Student: The target is a bacterial MerR family transcriptional regulator, and the site is a mostly helical surface with adjoining loops and strands. The binder is an antibody Fv.

Target: MLIYRLYCFAGGEPVAHKSSEVSDMFDIEPRTLFVYESEHLIAPERTPTQRRRYSRRDIERVRLIRELTTVSGINLAGVKVIFSLMEAASKQRLPLPEADFPELAAARHLWE

Starting Fv: VH: QVQLVQSGAEVKKPGSSVKVSCKASGYTFTKSFMHWVRQAPGQGLEWIGVIVPIFDETAYNQKFKGRATITADKSTSTAYMELSSLRSEDTAVYYCARTPFYSIRHKFISDVWGQGTLVTVSS VL: QIQLTQSPSSLSASVGDRVTITCSASSSVRFFYWYQQKPGKAPKAWIYKASNLASGVPSRFSGSGSGTDYTLTISSLQPEDFATYYCQQTYDNIDTFGGGTKVEIK

In silico complex, binder last:
């Protein structure tokens, strides 16, 4: 999306996104991001004025959460389990059944 | 059962402060947003602000910034709204209302309301 | 801060009438809701995300709209529908209510 690219290159520095920008990218209420953070699925940084800034990694995590919940019909409790299993598997270098879970295979780098 | 029980009616003099409480039960207090809304006699709903108890973060209607303070006590599952420098125009029924976190389908609407607290400001 | 203007402020209608209530935002909004309130009672959640009925809301109610213009429609007014209806939007965790539309029996 062109708007996304404009935000990413403003001022020549890496751009951390505001809540409103992430909300626009995924067509979600900003309150959804509070829910994800409360479940430890994302961890945005804070500015000196305590405003949230979402990294590229946070945005990719939001995208994965959206795929699991909206396409695969998994509730947030299930997403938490999946994220915990992905982390554990990554630490043990365990193979994943990628053919059965293409969305997890595409997002494996989030736990590398 | 999900329930919000507010403190009782108050009569206040102009220039004073009022603090209304809202005790939550039947759900996980930290997995919700708590809003404060008032309604003057014969008037519409007016949003005062919100607290996110898990993060202890607030947002306010600009009209009330500097006068309203919303807080929460997670240990007692109770939200508070304090309004200072009271005027006769602040006479209203004050409601707390929760918006739950749990809607993965993004149904962010205030689905449970307290019974309301009448605050009367009179000389 | 976004302002919501409801129209009309009040209306009188008969049982069986089709009723339409409008709500206009001062700028484009994405997250839009309706509440029903009866005298002496707290508001009830009615419509979320512009067009989705809350639990227990009769199918004669519908909501529509996008951007700045939203409507609530009652296809065939019933006696229990006489109430005041409020629109509400949220943007960047700031909520705004409309002024309300009182639906009265003729």
């Amino acid at each position: 999306m062109l708007i996304y690219r404009l935000y990413c290159f403003a001022g020549g520095e890496p751009v951390a996104h505001k809540s409103s920008e992430v909300s626009d990218m995924f067509d979600i209420e900003p309150r959804t991001l509070f829910v994800y953070e409360s479940e430890h699925l994302i961890a945005p940084e804070r500015t000196p004025t305590q405003r949230r800034r979402y990294s590229r990694r946070d945005i990719e995590r939001v995208r994965l959460i959206r795929e699991l919940t909206t396409v695969s019909g998994i509730n947030l409790a299930g997403v938490k389990v999946i994220f915990s299993l992905m982390e554990a598997a990554s630490k043990q270098r365990l193979p994943l059944p990628e053919a059965d879970f293409p969305e997890l295979a595409a997002a494996r780098h989030l736990w590398e | 059962q999900v329930q919000l029980v507010q403190s009782g009616a108050e009569v206040k003099k102009p220039g004073s402060s009022v603090k209304v409480s809202c005790k939550a039960s039947g759900y996980t207090f930290t997995k919700s947003f708590m809003h404060w809304v008032r309604q003057a006699p014969g008037q519409g709903l007016e949003w005062i602000g919100v607290i996110v108890p898990i993060f202890d973060e607030t947002a306010y209607n600009q009209k009330f910034k500097g006068r309203a303070t919303i807080t929460a006590d997670k240990s007692t599952s109770t939200a508070y709204m304090e309004l200072s420098s009271l005027r006769s125009e602040d006479t209203a029924v004050y409601y707390c209302a929760r918006t739950p976190f749990y809607s993965i389908r993004h149904k962010f609407i205030s689905d449970v309301w307290g019974q309301g607290t009448l605050v009367t400001v009179s000389s | 801060q976004i302002q919501l203007t409801q129209s009309p402020s009040s209306l009188s209608a008969s049982v069986g009438d089709r009723v339409t209530i409008t709500c206009s935002a001062s700028s484009s909004v994405r997250f839009f809701y309706w509440y029903q309130q009866k005298p002496g009672k707290a508001p009830k959640a009615w419509i979320y995300k512009a067009s989705n009925l809350a639990s227990g809301v009769p199918s004669r109610f519908s909501g529509s709209g996008s951007g700045t213009d939203y409507t609530l429609t009652i296809s065939s007014l019933q006696p229990e529908d006489f109430a005041t209806y409020y629109c509400q939007q949220t943007y960047d965790n700031i909520d705004t209510f409309g002024g309300g539309t009182k639906v009265e029996i003729k």

Tutor: Both the structures and the outcomes, judged at the interface, are computed rather than measured. HC and LC mark the antibody's heavy and light chains, each numbered sequentially; unprefixed residues are the target's. Each design is compared with the baseline, the best so far.

Student: What does HC Y102S/HC S103D do? Neither original residue, both in CDR-H3, steadily touches the target.

Tutor: Predicted affinity increases, and this becomes the baseline. HC D103 rests against L76, HC S102 grazes V35, and LC T90 gains a hydrogen bond to R31. The loop may fit more closely, though neither swap can be credited alone.

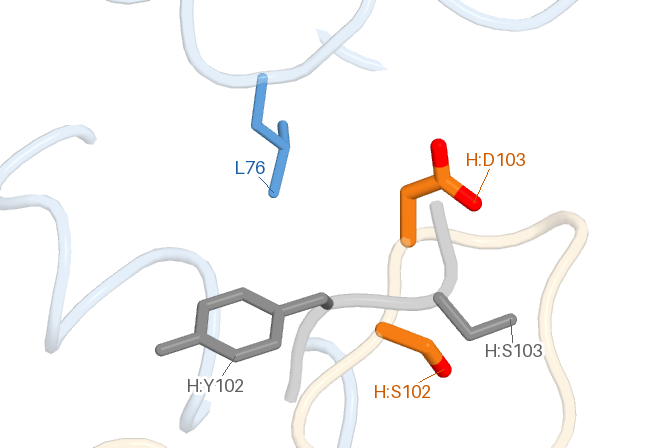
HC Y102S/HC S103D near L76, with old side chains gray, new ones orange and target residues blue. Dashes in these pictures mark polar contacts in a single prediction; only those that persist from model to model count as bonds in the text.

Student: And HC E57D/HC F108S? HC E57 forms salt bridges with R46 and R52, while HC F108 lies against E29, R31, T32 and V35.

Tutor: That design ranks lower. HC D57 keeps both bridges and LC D95 gains one to R31, but HC S108 offers only a hydrogen bond to E29. Losing the ring's broad packing is the likelier cost.

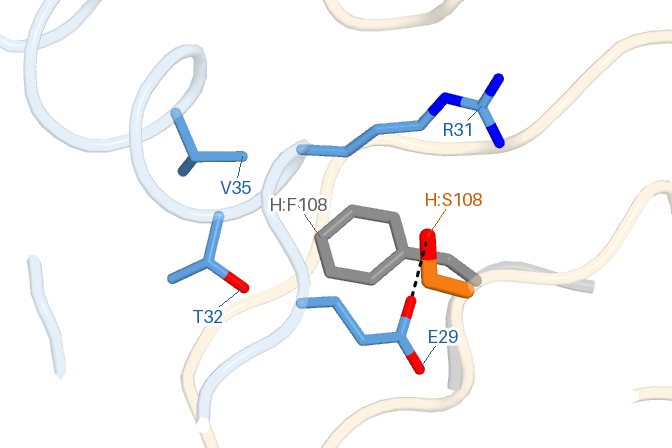
HC F108S with E29, R31, T32 and V35.

Student: HC F55 covers F34, E37 and S38, and LC F31 meets I28, E29 and P30. What about HC F55D/LC F31Y?

Tutor: Predicted binding is sharply reduced, with no reliable pose to read contacts from. Plausibly, aspartate gives up aromatic packing while bringing negative charge near E37, but the tyrosine may contribute.

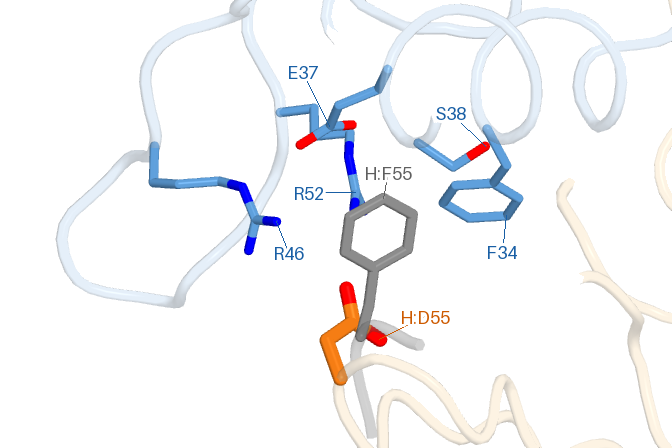
HC F55D laid onto the baseline's pose, with F34, E37, S38, R46 and R52.

Student: How does HC D103R/LC N93H fare? HC D103 touches L76, and LC N93 only brushes R31 and F34.

Tutor: It underperforms in silico. LC H93 settles against P30, R31 and F34, but HC R103 has no steady partner. Losing the L76 contact may outweigh the added packing.

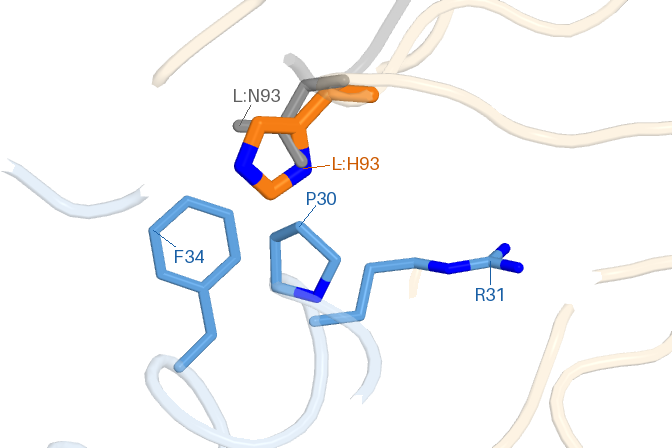
LC N93H beside P30, R31 and F34.

Student: Take HC F101S/HC S102Q. HC F101 sits on V35 and S38, and HC S102 just reaches V35.

Tutor: Predicted affinity decreases steeply, and the antibody's placement becomes uncertain. Serine is probably too small to cover V35 as the ring does, although the glutamine's effect cannot be separated.

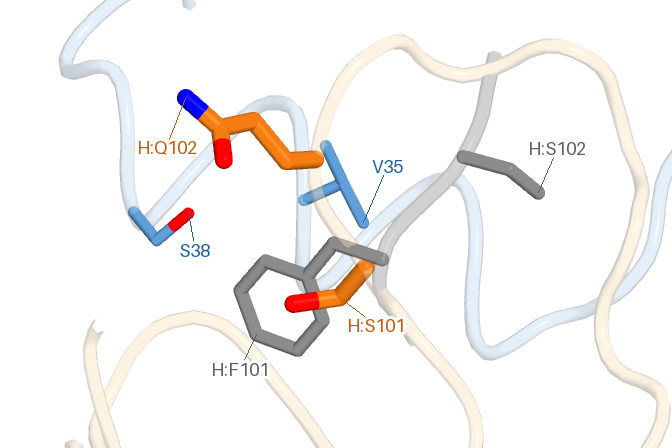
HC F101S/HC S102Q with V35 and S38.

Student: What of HC E57M/LC Y33E? HC E57 pairs with R46 and R52, and LC Y33 hydrogen-bonds to E29 and R31.

Tutor: The pair is predicted to destabilize the complex greatly, leaving no trustworthy pose. Methionine cannot form salt bridges, and the new glutamate might repel E29; either could matter.

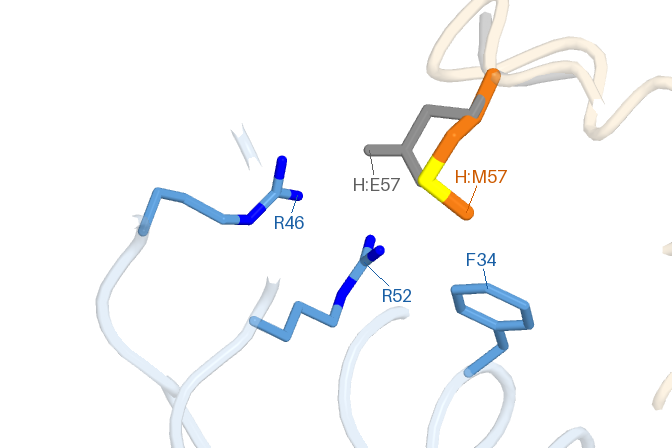
HC E57M laid onto the baseline's pose, with F34, R46 and R52.

Student: HC F55R/HC F101S replaces the ring on F34, E37 and S38 and the ring on V35 and S38. What happens?

Tutor: It ranks far lower, and its contacts cannot be assigned with confidence. Both rings lie on the same helix, so removing them presumably strips away much of the nonpolar contact there.

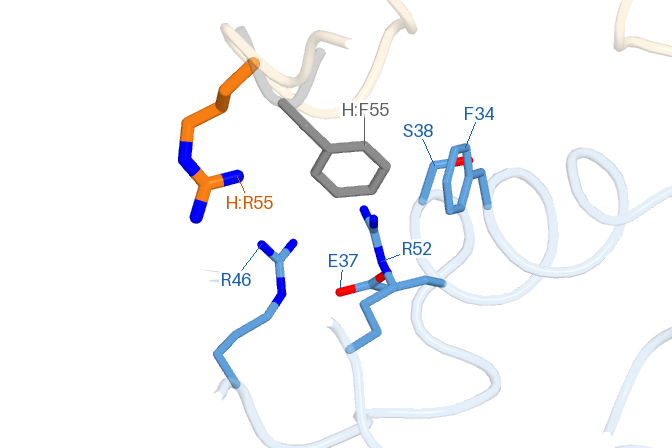
HC F55R with F34, E37, S38, R46 and R52.

Student: And HC K31R/HC F55E? HC K31 makes a salt bridge with E39, and HC F55 again starts against F34, E37 and S38.

Tutor: Predicted binding is greatly reduced, without a dependable pose. Arginine preserves the positive charge, so suspicion falls on HC F55E. Every design with a charge at that position fares badly, though each carries a second swap.

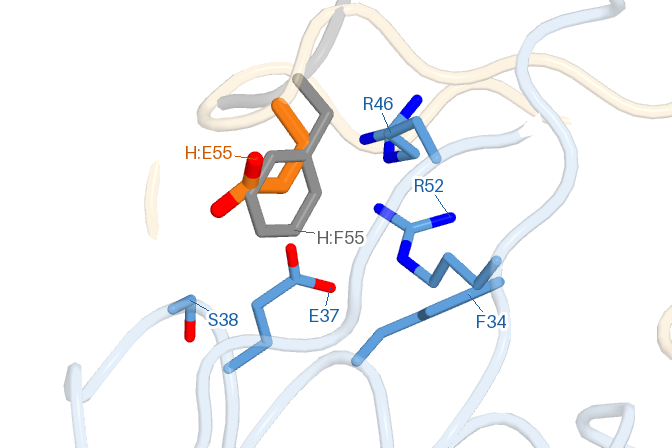
HC F55E with F34, E37, S38, R46 and R52.

Student: What about HC F29I/LC R30K? HC F29 has no lasting target contact, whereas LC R30 bridges D24 and D27.

Tutor: Predicted affinity decreases. HC I29 stays off the target, and LC K30 pairs only with D24. HC H106 gains a hydrogen bond to R66, but LC T90 loses its bond to R31 and HC F101 leaves S38. Arginine's broad charged group may span two aspartates better than lysine can.

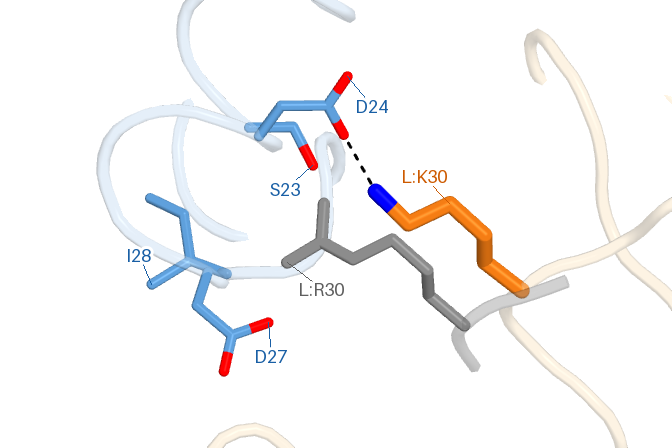
LC R30K among S23, D24, D27 and I28.

Student: In HC R105D/LC Y33K, the arginine has no steady partner, and the tyrosine hydrogen-bonds to E29 and R31. How does that go?

Tutor: This design outperforms the baseline in silico and replaces it. LC K33 forms a salt bridge with E29, despite the like charge of R31 nearby, while HC D105 makes no steady contact. The bridge may help, as may the charge reversal in CDR-H3.

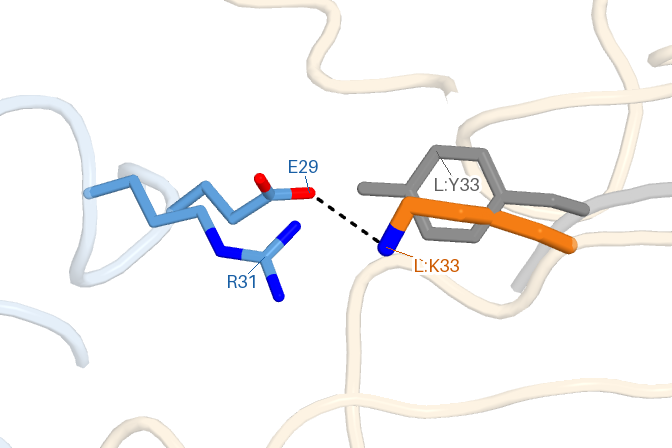
LC Y33K with E29 and R31.

Student: Consider HC H106G/LC F31W. HC H106 now hydrogen-bonds to T32 and R66, and LC F31 lies along D27, I28 and E29.

Tutor: Predicted binding is improved, so both swaps join the baseline. LC W31 covers the same residues, HC G106 only skims E29, and LC N93 gains hydrogen bonds to R31. A larger ring or a more flexible loop might offset the histidine's lost bonds, but the contacts do not settle it.

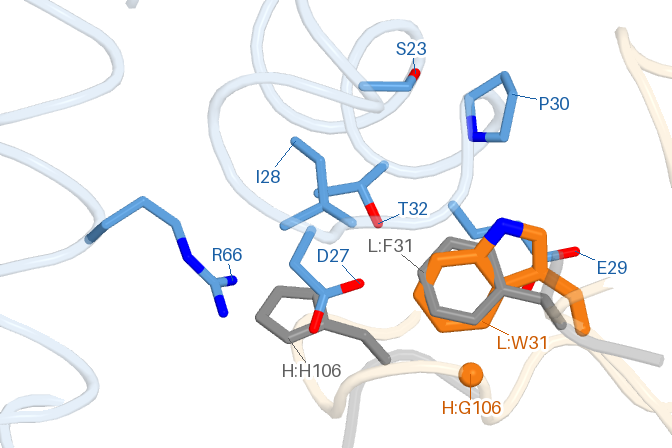
HC H106G/LC F31W with D27, I28, E29, T32 and R66.

Student: What does HC I54M/HC F108Y do? HC I54 touches S38, and HC F108 spans E29, R31, T32 and V35.

Tutor: Predicted binding is essentially unchanged, and the baseline stays. Both replacements keep those contacts, and HC Y108 adds a hydrogen bond to T32. That bond perhaps only repays the cost of taking the hydroxyl out of water.

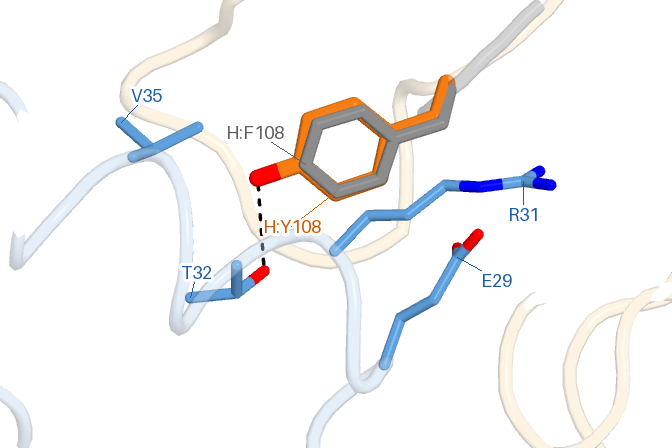
HC F108Y with E29, R31, T32 and V35.

Student: And HC H35Y/HC F101H? HC H35 hardly reaches R31, while HC F101 rests on V35 and S38.

Tutor: The design ranks lower. HC Y35 hydrogen-bonds to R31, but LC N93 loses its own bonds there, and HC H101 touches only V35. The tyrosine may compete for R31, and histidine may be too polar to replace phenylalanine.

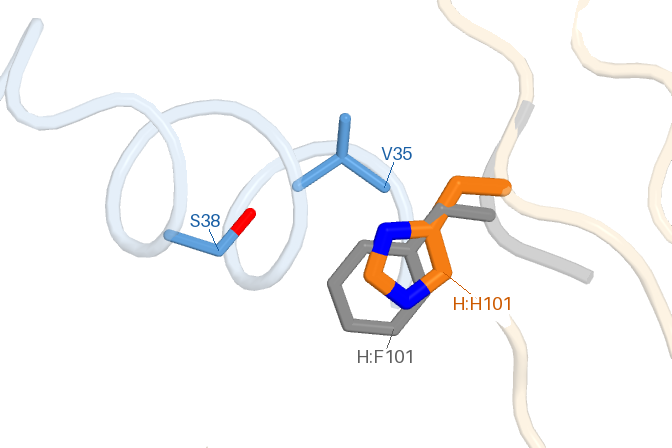
HC F101H beside V35 and S38.

Student: How about HC E57G/HC D105R? HC E57 bridges R46 and R52, and in this baseline HC D105 pairs with R66.

Tutor: Predicted affinity decreases markedly. HC G57 loses both bridges. HC R105 finds a salt bridge with D27 but sits near the like charge of R66. Removing acidic partners from three target arginines is the probable cause.

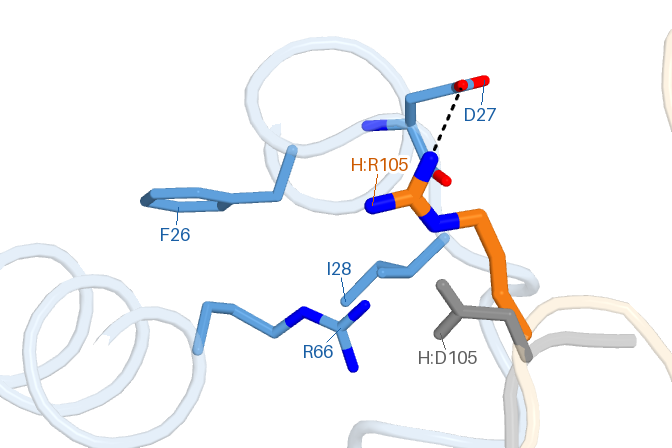
HC D105R with F26, D27, I28 and R66.

Student: Which design comes out best overall?

Tutor: The one carrying HC Y102S/HC S103D/HC R105D/HC H106G and LC F31W/LC Y33K. It ranks far higher than the start, and its interface is predicted with confidence.

Its sequence: VH: QVQLVQSGAEVKKPGSSVKVSCKASGYTFTKSFMHWVRQAPGQGLEWIGVIVPIFDETAYNQKFKGRATITADKSTSTAYMELSSLRSEDTAVYYCARTPFSDIDGKFISDVWGQGTLVTVSS VL: QIQLTQSPSSLSASVGDRVTITCSASSSVRWFKWYQQKPGKAPKAWIYKASNLASGVPSRFSGSGSGTDYTLTISSLQPEDFATYYCQQTYDNIDTFGGGTKVEIK

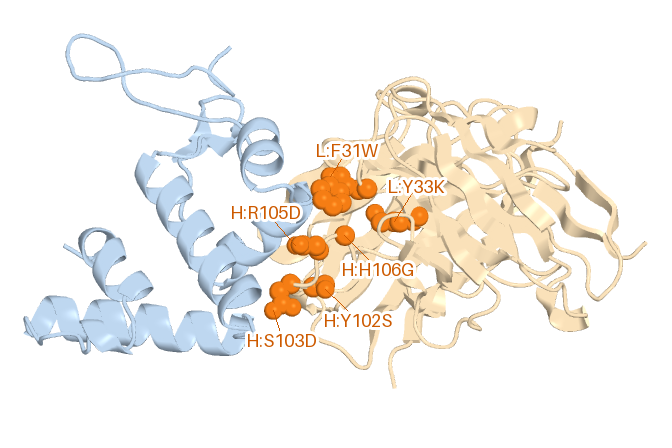
The whole final complex, target pale blue and binder pale orange, with side chains that differ from the start as orange spheres.

Student: So what does this target want from a binder?

Tutor: The predictions favor aromatic rings at HC 55, HC 101 and HC 108, covering the helix from R31 to S38; tyrosine appears tolerated at HC 108. Around them, they favor complementary charges: acids at HC 57 for R46 and R52 and at HC 105 for R66, arginine at LC 30 for D24 and D27, and lysine at LC 33 for E29. The best design also has HC D103 against L76, LC W31 along the loop from D27 to E29, and polar CDR-L3 side chains around R31.

They disfavor small or charged replacements for the central rings, and removing the acids that face the target's arginines. Since the swaps come in pairs, each preference for a single position remains an inference.